# An antibody Fv against the 23S rRNA-like protein of Sorangium cellulosum

Target sequence: MSNTDRPLLDHENLDAYRVAIEFLALSVQLLEEIPKERRELRLQLERAAMSLPLNIAEGAGKPSPADRARYHGIARGSAMECATLLDVSRIMGVVQSKDVEQGKRLLSRLAAMLTRMCR

Starting Fv, with heavy and light chains each numbered sequentially: VH: EVQLVESGPALVKPTQTLTLTCSFSGFSLSTEVLGISWIRQPPGKALEWLALILLSEYINYITYSSSLKTRLTISKDTSKSQVVLTMTNMDPVDTATYYCARRPISLEYLVVLFDLWGRGTLVTVSS VL: QPVLTQPPSASGTPGQRVTISCSGSSSYIGRVSISWYQQVPGTAPKLLIYGNNKRPSGVPDRFSGSKSATSASLAISGLQSEDEADYYCAAGPGEFSLKAVFGGGTKLTVL

Backbone model:
């Protein structure tokens, strides 16, 4: 299926989705660094990071503004959860501060986009 | 016109370093593509995935085949619409056609697909 | 490192239906989606199927994909002489990763 066969996303949804995927890619990289014995941290980060693109895509497919705003709100909550998990990872000493700062810059951008899209 | 074109040497001697360039055009970095992969195919043999680099202006994400990661380096210059693969310590078993391929934006979680391929460039490693 | 196993060859006559398999452990196959590629000799691979069963625009509907607990299948109905090619399946490694794995390929001969 080509890109032309998919539902058209407006530029705000596609931009937010791309940032969510970029954060998910960073999370994949971080999970290679986080020790496997930190099982709960790894699972929580994976789950929260996955929630970002999934809820953005789900909201984009909804016909009503209220439904779209609800899904974007869920994605925004997951972005805040991801930020917290990055802070926990830094405190535990299992990731580098530069990677936490990079991740939080992406999440800050994403949260701002999602807040605008909830209105 | 949407395309990918591989370029680099046709012949490399054992122990030398191979450098390949993938030049791409005709698609938007923000809406169509997640990243570029390199994939090789020795004559008469199967496709082998080598590396992925994301075409992001915000992060630098790279991953390699686990078996070849110590020999591979991938980089991008998005201002030139290019991705470069370097492979060190070439050996005759590395003789293959090398492809670059587009990994598009997809709403499916981490789905693997390559929807656009270059025509490939044959690299022969011979003393 | 997960493995995708394909038969090395398959054959059929024009008009027949042929099926090419791509198998792995049930825990792995259940966690990934499969894409399929056609490679006509002397050319680059071309995407036929992604997401187990989705056809991109321009791929004839006589190509179809499916997946069960332990294997994925590419089916070609109404076999034509131009379908003679190598066929590859691909997937992710079945974990939180952006890497890729290809099957060993199947050479389809049209008799």

All structures and binding effects described here were predicted by computation rather than measured.

## 1. Heavy S56→A

The binder was modified through heavy S56→A, and its predicted affinity rose. In CDR-H2, the serine had hydrogen-bonded to target E22 and rested against it, whereas alanine kept only the packing. The backbones of heavy E57 and Y58 now bonded to E22, and heavy Y58 reached target V19, although heavy L107 lost its packing against target Y17. Removing the hydroxyl probably let the glutamate pair with the loop's main chain instead. This design became the reference, the best so far and the basis for further changes.

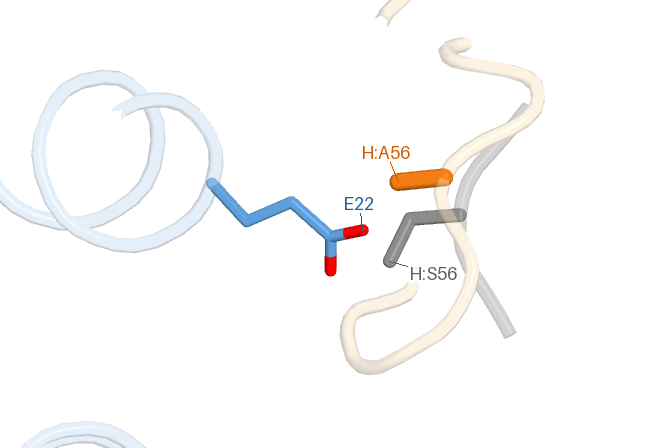
Heavy S56→A beside target E22, with the old side chain gray, the new one orange and target residues blue. These views use one predicted model apiece and draw its polar contacts as dashes; the discussion ignores those that don't recur across predictions.

## 2. Heavy I105→F + light L98→R

Following heavy I105→F + light L98→R, the complex showed severely impaired predicted binding. In the reference, heavy I105 of CDR-H3 lay against target I21, and light L98 of CDR-L3 against target A25 and V28. The new design could not be placed reliably on the target, so its contacts were unknown. A charged arginine might have suited that nonpolar patch poorly, but the two changes could not be separated. Neither was kept.

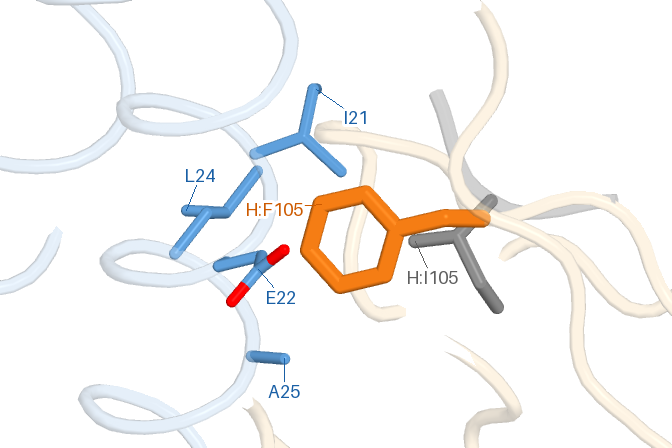
Heavy I105→F laid onto the earlier design's pose, with target I21, E22, L24 and A25.

## 3. Light S97→F + L98→Y

Against the target, the light S97→F + L98→Y form was predicted to perform far worse than the reference. Light S97 had only grazed target V28, while light L98 had covered A25 and V28. Again, no dependable binding arrangement emerged. Adjacent aromatic rings may have been too bulky for this part of CDR-L3, and the reference stood.

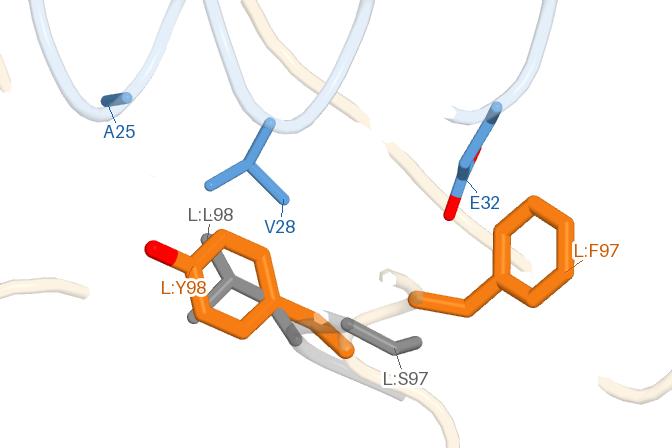
Light S97→F + L98→Y with target A25, V28 and E32.

## 4. Heavy L54→V + L110→Y

With heavy L54→V + L110→Y, computed affinity fell sharply. Both leucines had made only glancing contact, heavy L54 with target A25 and heavy L110 with target L24, V28 and M50. The modelled placement of the new design was too uncertain to interpret, and such faint contacts did not explain so large a loss. Both changes were discarded.

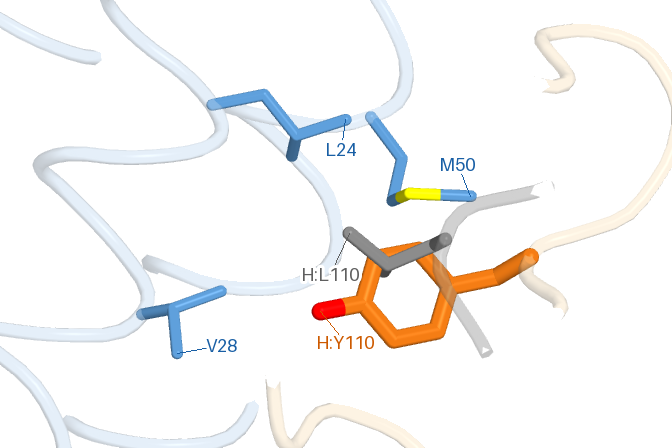
Heavy L110→Y laid onto the earlier design's pose, with target L24, V28 and M50.

## 5. Heavy A56→L + I59→Y

After heavy A56→L + I59→Y, the complex showed improved predicted binding. Heavy L56 sat against target E22, as the alanine had. At heavy 59, isoleucine had packed against target E22, Q102 and L106; tyrosine lay against A25, L26 and Q102, preserving the backbone hydrogen bond to E22. Heavy Y58 also gained a backbone bond to target Q102.

The broad ring plausibly bridged the neighboring helical surfaces better, while leucine offered more nonpolar surface without restoring a competing hydroxyl. Their separate contributions were unknown, and both entered the new reference.

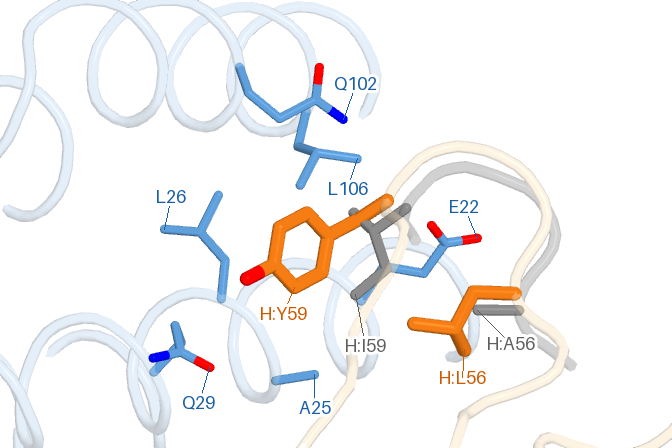
Heavy A56→L + I59→Y with target E22, A25, L26, Q29, Q102 and L106.

## 6. Heavy L34→I + I105→F

The heavy L34→I + I105→F form was predicted to outperform the reference. Neither leucine nor isoleucine at heavy 34, in CDR-H1, made steady contact with the target. Heavy F105, however, extended the isoleucine's contact with target I21 to include L24 and A25, a hydrophobic patch well suited to a flat ring. Heavy L107 gained packing against target Y17 and P53, and heavy E32 a backbone bond to target R18, while heavy L110 left target L24.

Wider coverage of the patch was a likely explanation, though an indirect effect of heavy I34 remained possible. Phenylalanine was evidently acceptable in this setting, which cast more suspicion on the arginine in design 2. This design became the reference.

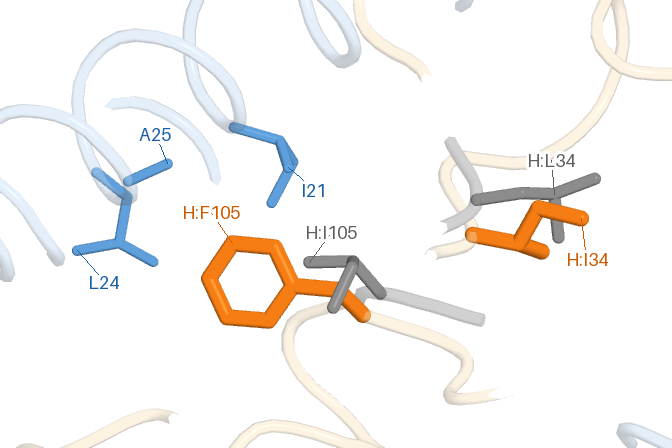
Heavy L34→I + I105→F with target I21, L24 and A25.

## 7. Heavy E32→Y + Y58→A

When the binder received heavy E32→Y + Y58→A, its predicted affinity dropped steeply. Heavy Y32 merely brushed target R18, losing the backbone bond. Heavy Y58 had nestled among target V19, E22, L106 and R109 and hydrogen-bonded to R109; alanine retained only the backbone bond to E22. Heavy E57 formed a salt bridge with target R109 but also approached the like charge of target E22. Removing the ring from its niche probably cost much of the binding, and the pair was dropped.

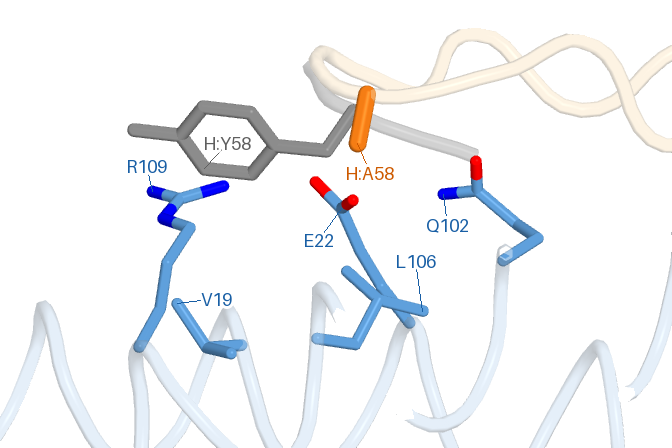
Heavy Y58→A with target V19, E22, Q102, L106 and R109.

## 8. Heavy D115→Y + light L98→G

Following heavy D115→Y + light L98→G, modelled binding was greatly weakened. Heavy D115 had no steady target contact, and tyrosine scarcely reached target M1. Light L98 had rested on target V28, whereas glycine only skimmed V28 and E32. Elsewhere, the backbone bonds from heavy E32 to target R18 and from heavy L107 to target Y17 disappeared. Glycine may have both uncovered the valine and loosened CDR-L3, although the heavy change could also have disturbed CDR-H3. The reference was retained.

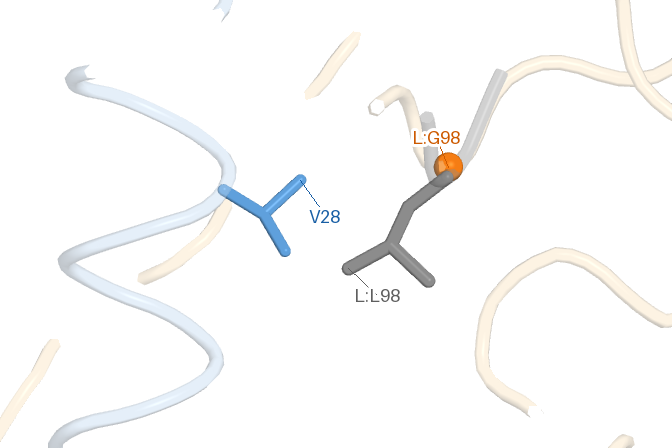
Light L98→G with target V28.

## 9. Heavy L29→D + Y59→K

Against the target, the heavy L29→D + Y59→K form was expected to fare far worse than the reference. Aspartate lost the backbone bond that heavy L29 had made to target R18. Lysine kept the backbone bond to target E22 and the packing against Q102, but gave up A25, L26 and the hydrogen bond that tyrosine made to Q29 in the reference. A slender, charged chain seemed a poor substitute for the ring, and the aspartate may have unsettled CDR-H1. Neither change was carried forward.

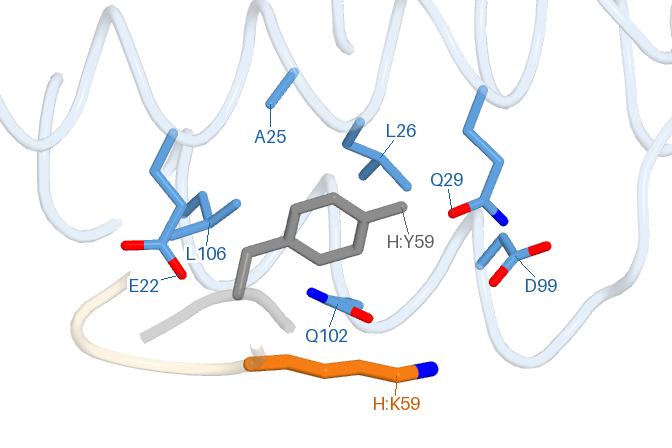
Heavy Y59→K with target E22, A25, L26, Q29, D99, Q102 and L106.

## 10. Heavy Y59→H + Y109→F

Heavy Y59→H + Y109→F lowered the computed affinity greatly. Like lysine, histidine held on to target E22 and Q102 but lost A25, L26 and Q29. Heavy Y61 moved onto target E22 and L26 and away from V28. At heavy 109, phenylalanine lost only a marginal contact with target N3. The smaller, more polar ring at heavy 59 was therefore the likelier cause, and the reference stayed in place.

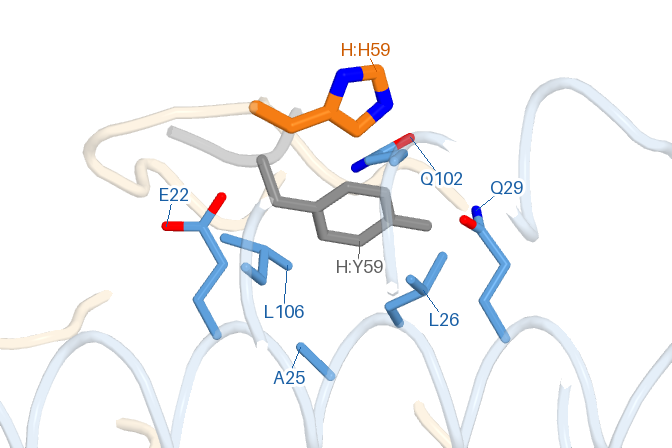
Heavy Y59→H with target E22, A25, L26, Q29, Q102 and L106.

## 11. Heavy L56→S + Y59→I

After heavy L56→S + Y59→I, which restored both starting residues, predicted binding was much poorer. Serine again hydrogen-bonded to target E22, while isoleucine lay against target Q102 and L106 and no longer reached A25, L26 or Q29. The binder shifted on the target, and the backbones of heavy 57, 58 and 59 all released E22. This supported the inference from design 1 that serine competed with the main chain for the glutamate, although the missing tyrosine could also have mattered. The reversal was not adopted.

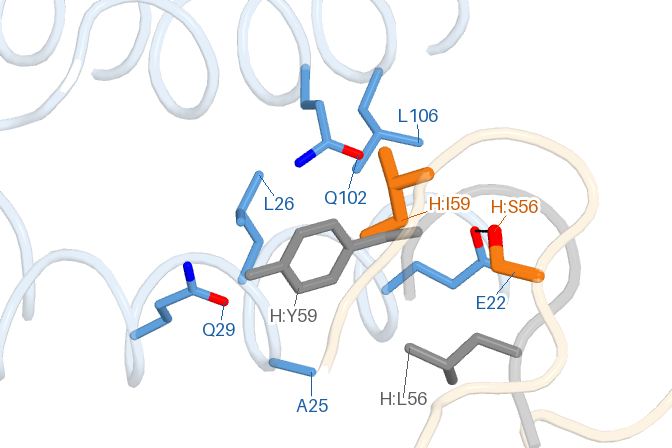
Heavy L56→S + Y59→I with target E22, A25, L26, Q29, Q102 and L106.

## 12. Heavy E32→D

The heavy E32→D form was predicted to perform on a par with the reference. The shorter aspartate made no steady target contact, so the backbone bond to target R18 was lost, and light F96 also slipped off target M50. That bond apparently contributed little, which pointed further toward heavy Y58→A as the main cost in design 7. The reference kept its glutamate.

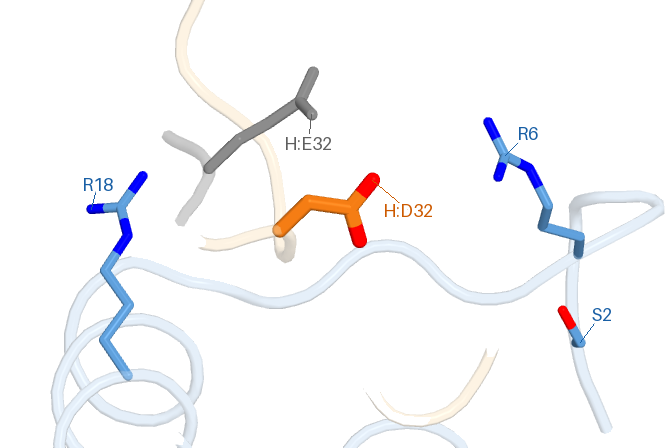
Heavy E32→D with target S2, R6 and R18.

## 13. Heavy Y58→Q + light P56→Y

Through heavy Y58→Q + light P56→Y, the binder lost predicted affinity. Light 56, in CDR-L2, had no lasting contact before or after. Heavy Q58 kept none of the tyrosine's contacts with target V19, E22, L106 and R109. The binder shifted, and heavy E57 and Y59 lost their backbone bonds to target E22. New hydrogen bonds from heavy Y59 to target D99 and from heavy Y61 to target E22 evidently did not compensate. A flexible amide seemed unable to anchor the loop as the ring had, and both changes were set aside.

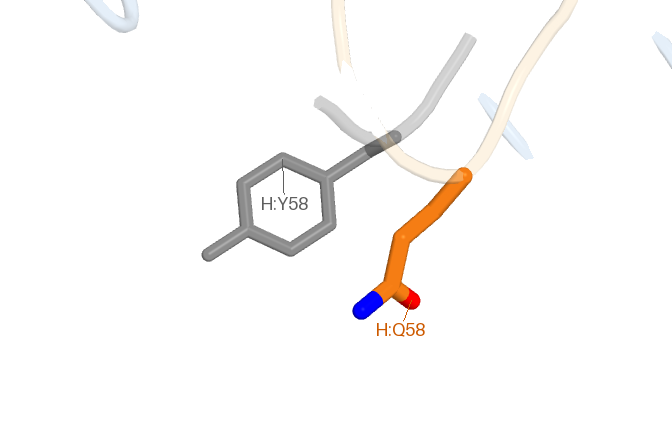
Heavy Y58→Q, with the old binder laid onto the new pose and no target residue close enough to be drawn.

## 14. Heavy E32→L + Y58→F

Following heavy E32→L + Y58→F, predicted binding was essentially unchanged. Heavy L32 lost the bond to target R18, as aspartate had. Heavy F58 gave up target L106 and the hydrogen bond to R109, yet still lay against V19, E22 and R109 and kept its backbone bond to E22. Set beside alanine and glutamine, this suggested that the ring mattered more than its hydroxyl. The reference was not replaced.

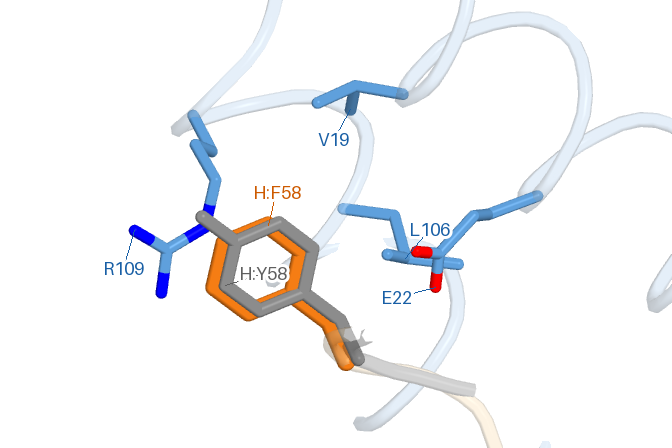
Heavy Y58→F with target V19, E22, L106 and R109.

## What the predictions favored

Design 6 was the best overall, carrying heavy L34→I + S56→L + I59→Y + I105→F. Its interface was modelled with confidence, and its predicted binding was far better than that of the starting Fv.

Final sequence: VH: EVQLVESGPALVKPTQTLTLTCSFSGFSLSTEVIGISWIRQPPGKALEWLALILLLEYYNYITYSSSLKTRLTISKDTSKSQVVLTMTNMDPVDTATYYCARRPFSLEYLVVLFDLWGRGTLVTVSS VL: QPVLTQPPSASGTPGQRVTISCSGSSSYIGRVSISWYQQVPGTAPKLLIYGNNKRPSGVPDRFSGSKSATSASLAISGLQSEDEADYYCAAGPGEFSLKAVFGGGTKLTVL

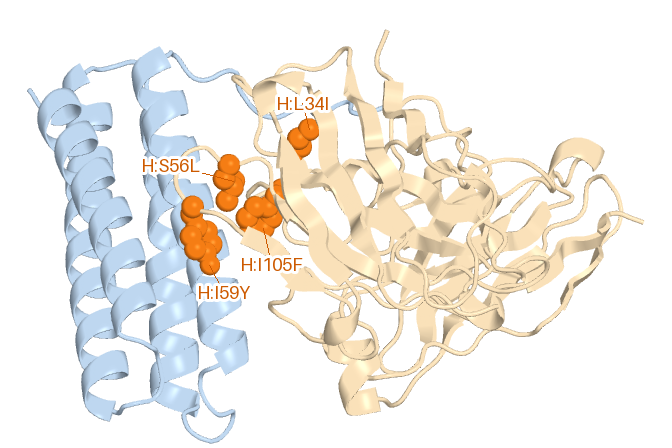
The whole final complex, with the target pale blue, the binder pale orange and the side chains that differ from the start as orange spheres.

The predictions favored a CDR-H2 whose backbone at heavy 57–59 bonded to target E22, with a nonpolar residue at heavy 56. They favored tyrosine or phenylalanine at heavy 58, against target V19 and R109, and tyrosine at heavy 59, spanning target A25, L26, Q29 and Q102.

Hydrophobic side chains carried much of the remaining interface: heavy F105 on target I21, L24 and A25, heavy L107 on Y17, P53 and L54, and light L98 on V28. Heavy Y61 and light F96 contacted the same helix but were never varied. Heavy 32 tolerated aspartate or leucine.

The predictions argued against serine at heavy 56, alanine or glutamine at heavy 58, lysine, histidine or isoleucine at heavy 59, and arginine, tyrosine or glycine at light 98. Most of these were tested only alongside another change, so the preferences remained inferences: rings on the target's broad helical patches, leucine over V28, and E22 left free to meet the binder's backbone.